Interviewer: This site on the bacterial glycine cleavage system H protein mixes acidic side chains with exposed hydrophobic ones. How does a nanobody cover the greasy patches without leaving charges buried and unpaired?

The target sequence is: MNIPADLRYTKDHEWVRLENGVATIGITDYAQGELGDIVFVEMDVAEGDEVEAEAAFGTVEAVKTVSELFAPLAGTVESINEDLEDAPETVNSAPYGDGWMIRITTDDDGSGLMSAEEYAHMIGADS

The starting nanobody is: QVQLVESGGGVVQPGRSLRLSCAASGFTFPIFLSGWYRQAPGKQRELVASINSKTGRTNYADSVKGRFTISRDNSKNTMYLQMNSLKPEDTAVYYCAKFVRIARGETEGYWGQGTQVTVSS

Modelled complex:
Amino acid sequence: MNIPADLRYTKDHEWVRLENGVATIGITDYAQGELGDIVFVEMDVAEGDEVEAEAAFGTVEAVKTVSELFAPLAGTVESINEDLEDAPETVNSAPYGDGWMIRITTDDDGSGLMSAEEYAHMIGADS
Amino acid sequence: QVQLVESGGGVVQPGRSLRLSCAASGFTFPIFLSGWYRQAPGKQRELVASINSKTGRTNYADSVKGRFTISRDNSKNTMYLQMNSLKPEDTAVYYCAKFVRIARGETEGYWGQGTQVTVSS
């Protein structure tokens, strides 16, 4: 199970990569494993939309279940990953890479989010 | 108590049509997604079609695109699957499911008992 040390995390199993005021957001390797094979990803936001922290921005449909996606930080949507419309399984294969979901412009530095170590402890993956 | 009751299954020849119905009752939480799933013998349950309750957006498995149509009649709390140009590969038990939000970050799925669809020559 992969939990990159350079990311921030939420209790809802989202990850955040912050670079130059832009947050790239997706779901963790743990979350994709718990969901199983992902068949659809639907974004409920578009470029230019403002999102509040903890607001739902989309939905992941897996073979057996459905989960909502929540924004880890407040900001303005910069882009959405349109490739997931045709290739939702990328979330399973590359959750921290090509499986990213949205990017937002934000003033938040992510200090209120979990570190990789705190997240690993929460999911019981620390060793 | 929540109930989902499927109907409309049966045995048909290839190329024919069936229409499945799913009557829903007893929901006290908002439904945010509804869908049809199927499970063939020895295979995992798979999504066939879904409809988002807020946006009305539909999604279809590639294997049924252009042949199947999901729809709903909210006045009757009933969801439908129109299945055209049926193939032997469509043989399965078909389930309706509805997913509700019981709290922020907490979803729950409710499933019907299933209706058998058999496509054979």
């Amino acid at each position: 199970m992969n939990i990159p040390a350079d990311l921030r995390y939420t209790k809802d199993h989202e990850w955040v990569r912050l670079e130059n005021g832009v947050a790239t957001i997706g779901i963790t390797d743990y979350a994709q494993g718990e969901l199983g094979d992902i068949v659809f990803v639907e974004m409920d936001v578009a470029e230019g939309d403002e999102v509040e922290a903890e607001a739902a921005f989309g939905t992941v449909e897996a073979v057996k279940t459905v989960s909502e996606l929540f924004a880890p930080l407040a900001g303005t949507v910069e882009s959405i990953n349109e490739d997931l419309e045709d290739a939702p399984e990328t979330v399973n294969s590359a959750p921290y890479g090509d499986g990213w979901m949205i990017r937002i412009t934000t003033d938040d530095d992510g200090s209120g989010l979990m570190s990789a170590e705190e997240y690993a402890h929460m999911i019981g993956a620390d060793s | 108590q929540v109930q989902l009751v499927e109907s409309g299954g049966g045995v048909v020849q290839p190329g024919r049509s069936l229409r499945l119905s799913c009557a829903a009752s007893g929901f006290t939480f908002p439904i945010f997604l509804s869908g049809w799933y199927r499970q063939a013998p020895g295979k995992q349950r798979e999504l066939v079609a879904s409809i988002n309750s807020k946006t009305g957006r539909t999604n279809y498995a590639d294997s049924v695109k252009g042949r199947f149509t999901i729809s709903r009649d909210n006045s009757k709390n009933t969801m439908y699957l129109q299945m055209n140009s049926l193939k032997p590969e469509d043989t399965a038990v078909y389930y309706c499911a509805k997913f509700v939000r019981i709290a922020r970050g907490e979803t729950e799925g409710y499933w019907g008992q299933g209706t058998q669809v058999t496509v054979s020559s």

Designer: The structures and binding effects here are all computed predictions, not measurements. Numbering runs sequentially along each chain, not by an antibody scheme. Each candidate alters the parent sequence, meaning the best binder so far, and is compared with it.

Interviewer: Phe32 in CDR1 rests against target Val66 and Glu68. Would you estimate that Phe32Val improves, impairs or maintains binding?

Designer: It likely improves binding, and joins the parent sequence. Val32 keeps only the Val66 contact, and the nanobody shifts, bringing its Leu33 against target Lys64 and Thr65. A smaller side chain may allow a better fit.

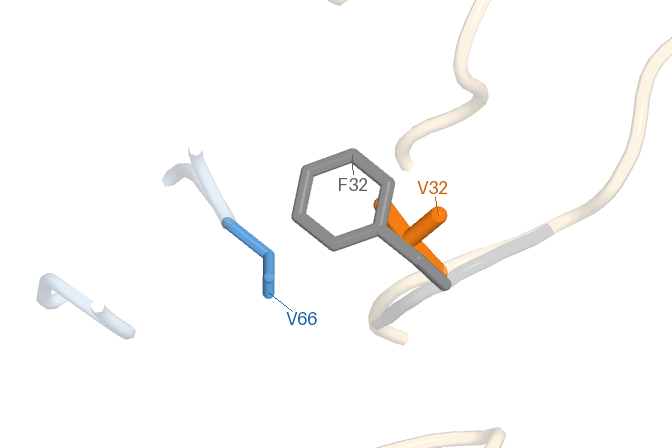
Phe32Val near target Val66, with the old binder overlaid on the new pose, the old side chain gray, the new orange and target residues blue. In every panel, a dashed line is a polar contact in that particular model; a bond that most other predictions lack is treated as absent in the text.

Interviewer: Arg104 in CDR3 forms a salt bridge with target Asp12, hydrogen-bonds to the Glu54 backbone, touches Phe70 and lies near the similarly charged Lys11. What's Arg104His likely to do to binding?

Designer: Likely nothing, so the parent sequence stands. In a shifted pose, histidine hydrogen-bonds to target Asp12 and touches Glu54 and Phe70. Less repulsion from Lys11 may offset the lost salt bridge.

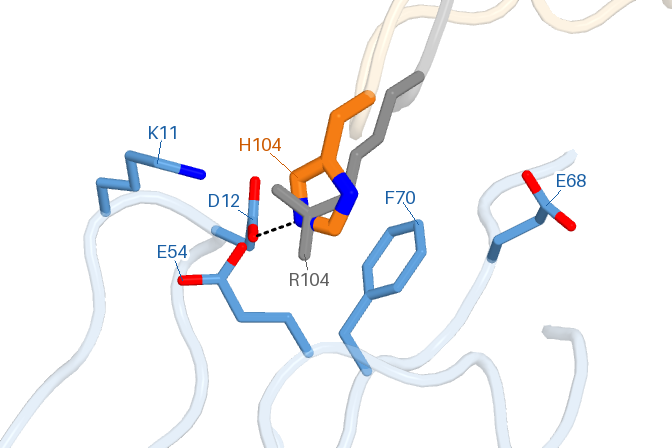
Arg104His with target Lys11, Asp12, Glu54 and Phe70.

Interviewer: Leu33 in CDR1 contacts target Glu61, Lys64, Thr65 and Val66. Is the Leu33Ile candidate going to bind worse?

Designer: No, about equally by prediction, and it isn't adopted. Isoleucine retains the Glu61 and Val66 contacts. As the pose moves, binder Ser50 replaces Asn52 in hydrogen-bonding to target Glu61, among other trades that may cancel out.

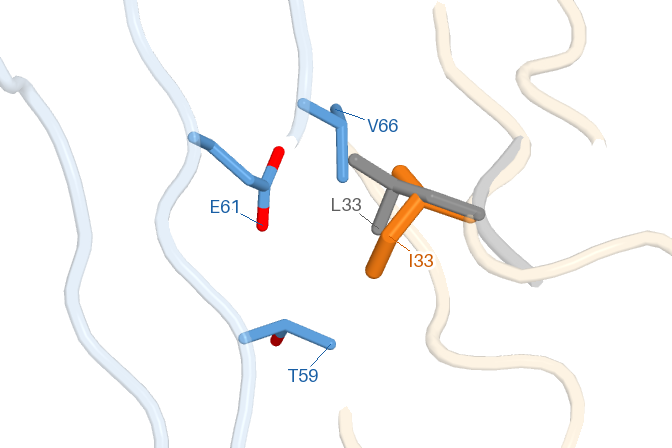
Leu33Ile near target Thr59, Glu61 and Val66, with the old binder overlaid on the new pose.

Interviewer: Back to binder Arg104, paired with target Asp12. Suppose Arg104Tyr is introduced. What happens to binding?

Designer: It is predicted to weaken, so arginine stays. The pose shifts, and tyrosine reaches target Glu54 and Phe70 but not Asp12. Both arginine and histidine engage that acid, which suggests it needs a partner.

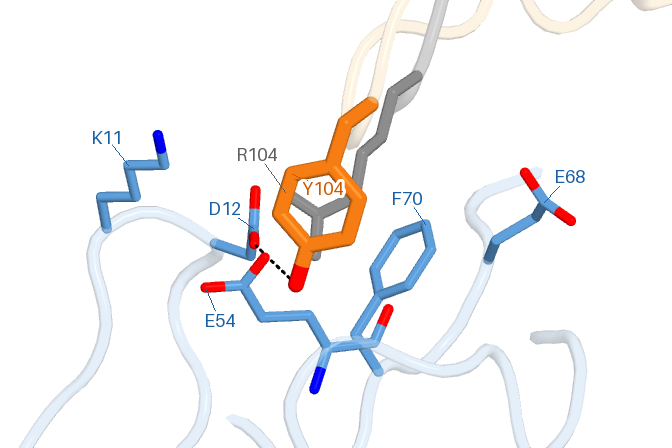
Arg104Tyr with target Lys11, Asp12, Glu54 and Phe70.

Interviewer: Phe29 in CDR1 has no stable target contact, Phe99 in CDR3 touches target Lys64, and binder Arg104 still pairs with target Asp12. Does Phe29Leu/Phe99Trp/Arg104His favour binding or disfavour it?

Designer: It favours binding in the predictions, and all three carry forward. The nanobody resettles with Trp99 spanning target Lys64, Thr65 and Val66, and His104 meeting target Asp12 and Phe70. Leu29 makes no lasting contact. Tryptophan's broader ring plausibly helps, but no single substitution can take the credit.

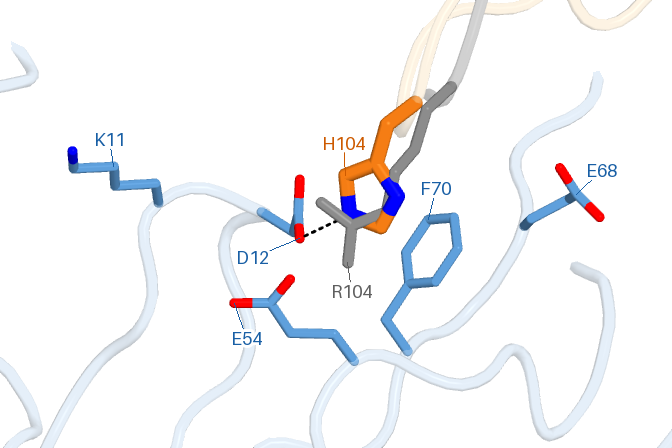
Arg104His, from the triple substitution, with target Lys11, Asp12, Glu54 and Phe70.

Interviewer: Binder Val32 now leans on target Glu68. Is Val32Tyr a gain-of-affinity substitution?

Designer: No, predicted affinity drops sharply. Tyrosine touches target Val66 and Glu68, but binder Asn52 and Thr55 lose their hold on target Glu42. A bulky ring here may disturb how CDR2 sits.

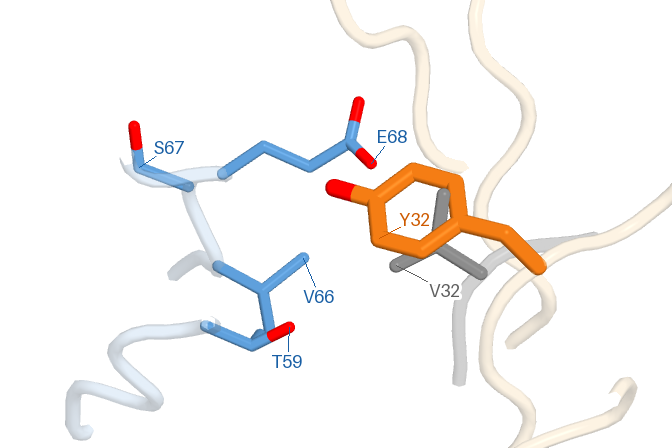
Val32Tyr with target Thr59, Val66, Ser67 and Glu68.

Interviewer: Binder Leu33 touches target Glu61 and Val66, Asn59 in CDR2 touches target Phe40, and Arg101 in CDR3 forms a salt bridge with target Glu68. What is your estimate for Leu33Ile/Asn59Ile/Arg101Leu?

Designer: It likely impairs binding severely. No reliable bound arrangement emerges, so there are no new contacts to read. Losing the salt bridge is one possible cause, but the substitutions can't be separated.

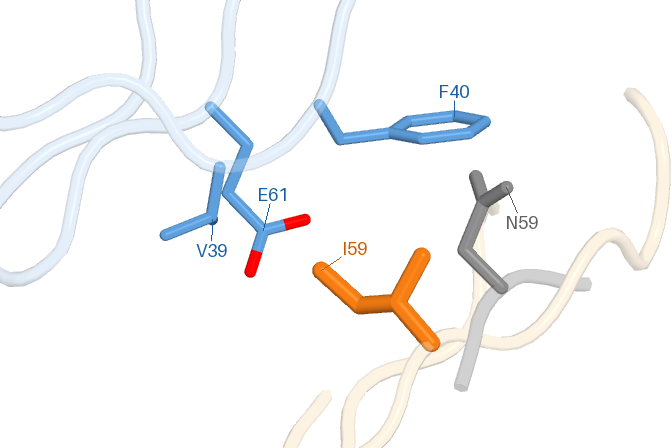
Asn59Ile, from the triple substitution, with target Val39, Phe40 and Glu61.

Interviewer: Binder Trp99 lies across target Lys64, Thr65 and Val66. What's Trp99Ser likely to do to binding?

Designer: Likely diminish it greatly, and the nanobody can't be placed with confidence. Serine is presumably too small to cover that stretch, so tryptophan stays.

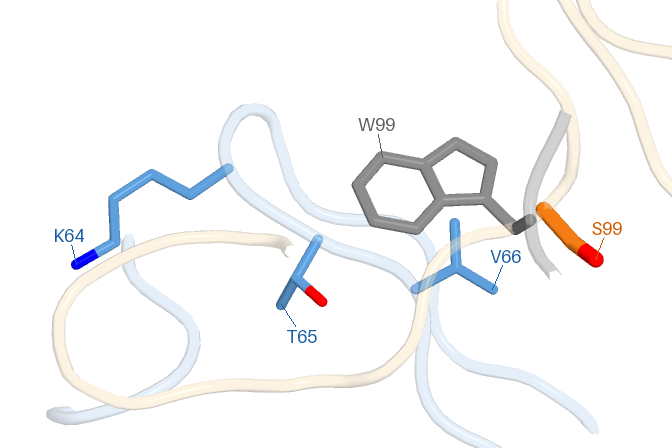
Trp99Ser overlaid on the earlier design's pose, with target Lys64, Thr65 and Val66.

Interviewer: Binder Val32 still sits against target Glu68. Is Val32Ile a gain-of-affinity substitution?

Designer: Yes, predicted affinity improves, and it enters the parent sequence. Isoleucine keeps that contact, while binder His104 gains one with target Glu54. The position seems to suit a branched aliphatic side chain, with room for an extra carbon but a poorer fit for rings.

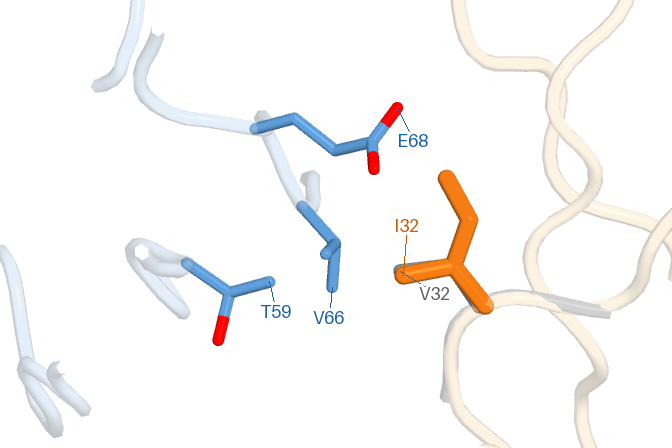
Val32Ile with target Thr59, Val66 and Glu68.

Interviewer: Binder Leu33 lies against target Glu61 and Val66. Does Leu33Phe favour binding or disfavour it?

Designer: It disfavours binding, as modelled. Phenylalanine touches the same pair, but binder Ser50 and Asn59 lose hydrogen bonds to target Glu61. The ring may crowd that acid's partners, outweighing new CDR2 bonds to target Glu42 and Glu85.

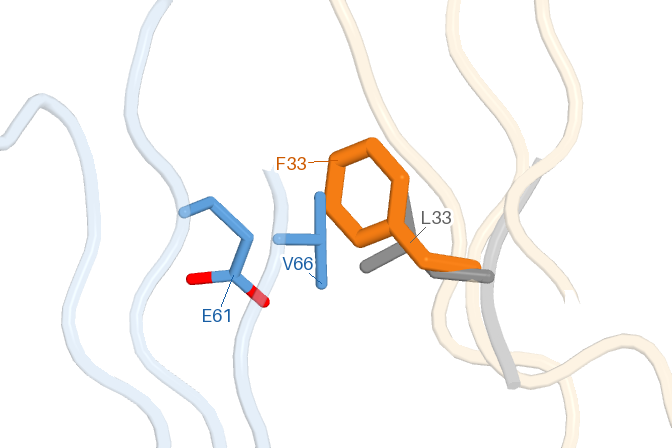
Leu33Phe with target Glu61 and Val66.

Interviewer: In CDR2, Asn52 grazes target Glu42, Asp44 and Thr59, while Arg57 pairs with target Glu42 and hydrogen-bonds to the Met43 backbone. Binder Arg101 pairs with target Glu68. Is Asn52Asp/Arg57Lys/Arg101Tyr going to bind worse?

Designer: Yes, far worse by prediction, with no trustworthy pose. Adding negative charge near target acids while removing a positive one probably hurts, though no substitution can be blamed individually.

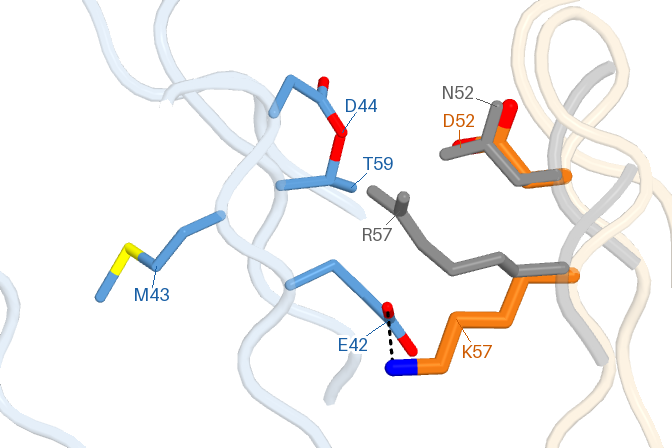
Asn52Asp and Arg57Lys with target Glu42, Met43, Asp44 and Thr59.

Interviewer: Binder Leu33 still contacts target Glu61 and Val66. Suppose Leu33Ile is introduced into the present parent sequence. What happens?

Designer: Binding is expected to improve, and the substitution is kept. Isoleucine holds both contacts, framework Leu47 gains target Val39, and binder Asn59 loses its hydrogen bond to target Glu61. Those changes don't clearly explain the gain. The same substitution is neutral in the earlier background, so its value apparently depends on the surrounding residues.

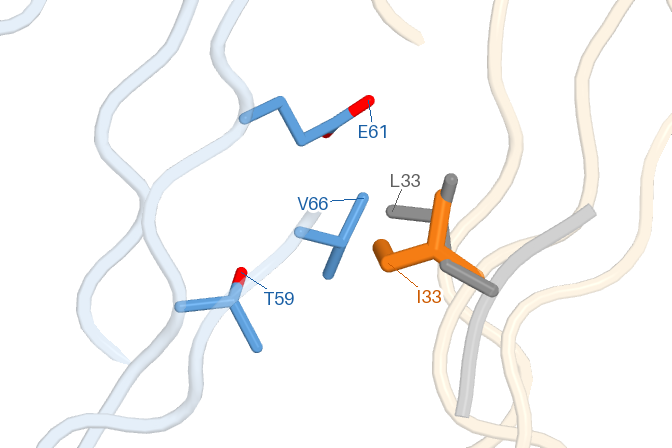
Leu33Ile with target Thr59, Glu61 and Val66.

Interviewer: Binder Arg101 retains its salt bridge to target Glu68. Would you expect Arg101Asn to improve, impair or maintain binding?

Designer: It likely impairs binding. Asparagine hydrogen-bonds to Glu68, but a neutral amide seems a poor replacement for a charge pair.

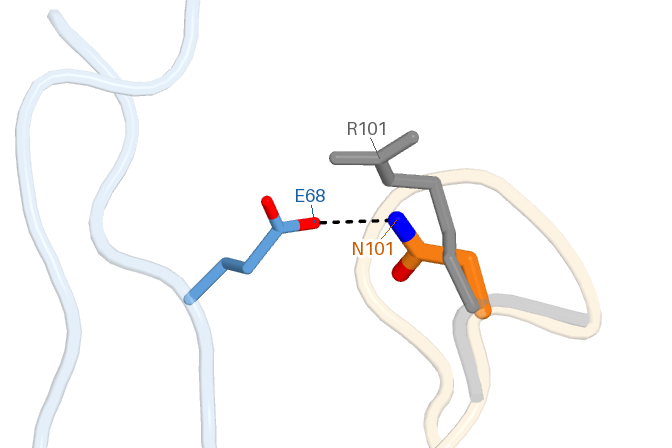
Arg101Asn with target Glu68.

Interviewer: At that same salt bridge, what's Arg101Lys likely to do to binding?

Designer: Likely nothing, and arginine remains. Lysine lies against target Glu68 and preserves the bridge, suggesting that positive charge matters more here than arginine's shape.

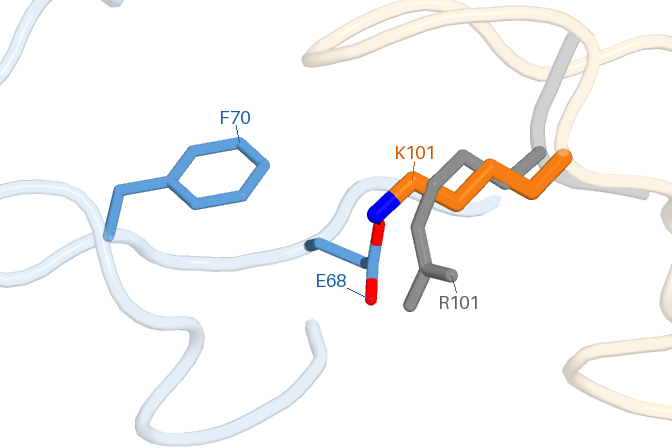
Arg101Lys with target Glu68 and Phe70.

Interviewer: Gly105 in CDR3 only brushes target Asp12 and Phe70. Is Gly105Met a gain-of-affinity substitution?

Designer: No, it reduces computed affinity. Methionine makes fuller contact with both residues, so contacts alone don't explain the loss. The loop may need glycine's backbone flexibility.

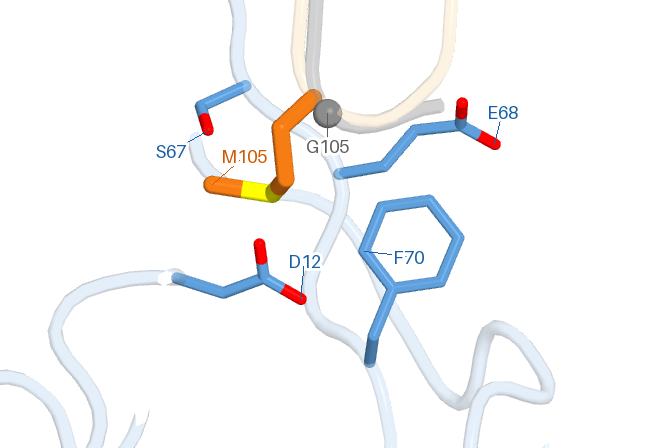
Gly105Met with target Asp12, Ser67, Glu68 and Phe70.

Interviewer: Which candidate is best overall?

Designer: The one carrying Phe29Leu/Phe32Ile/Leu33Ile/Phe99Trp/Arg104His. It is predicted to bind far better than the starting nanobody, with a confidently modelled interface.

Its sequence is: QVQLVESGGGVVQPGRSLRLSCAASGFTLPIIISGWYRQAPGKQRELVASINSKTGRTNYADSVKGRFTISRDNSKNTMYLQMNSLKPEDTAVYYCAKWVRIAHGETEGYWGQGTQVTVSS

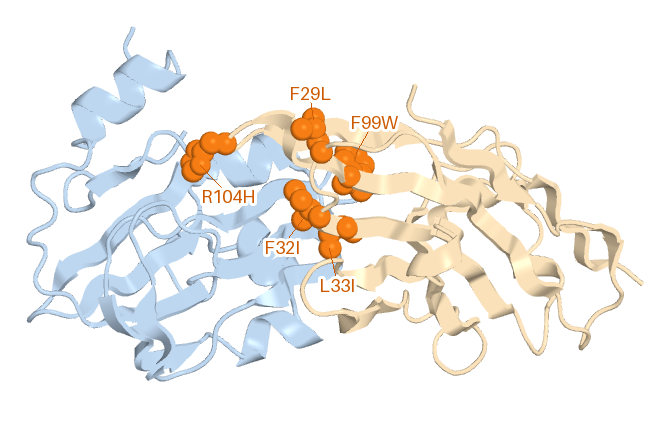
The whole final complex, with the target pale blue, the binder pale orange and side chains that differ from the start as orange spheres.

Interviewer: What does this target want from a binder?

Designer: The predictions favour a closely fitted hydrophobic centre with polar partners for the surrounding acids. Binder Trp99 covers target Lys64 through Val66, isoleucines at binder positions 32 and 33 rest on target Glu68, Glu61 and Val66, and framework Leu47 covers target Val39 and Phe40.

Around that centre, they favour arginine or lysine at binder position 101 for target Glu68, and histidine or arginine at 104 for target Asp12. In CDR2, Ser50, Thr55 and Arg57 partner target Glu61, Glu42 and Glu85, respectively.

They argue against aromatic rings at binder positions 32 and 33, a tiny side chain at 99, a neutral one at 101, tyrosine at 104 and methionine at 105. More tentatively, they disfavour adding negative charge opposite this acidic surface.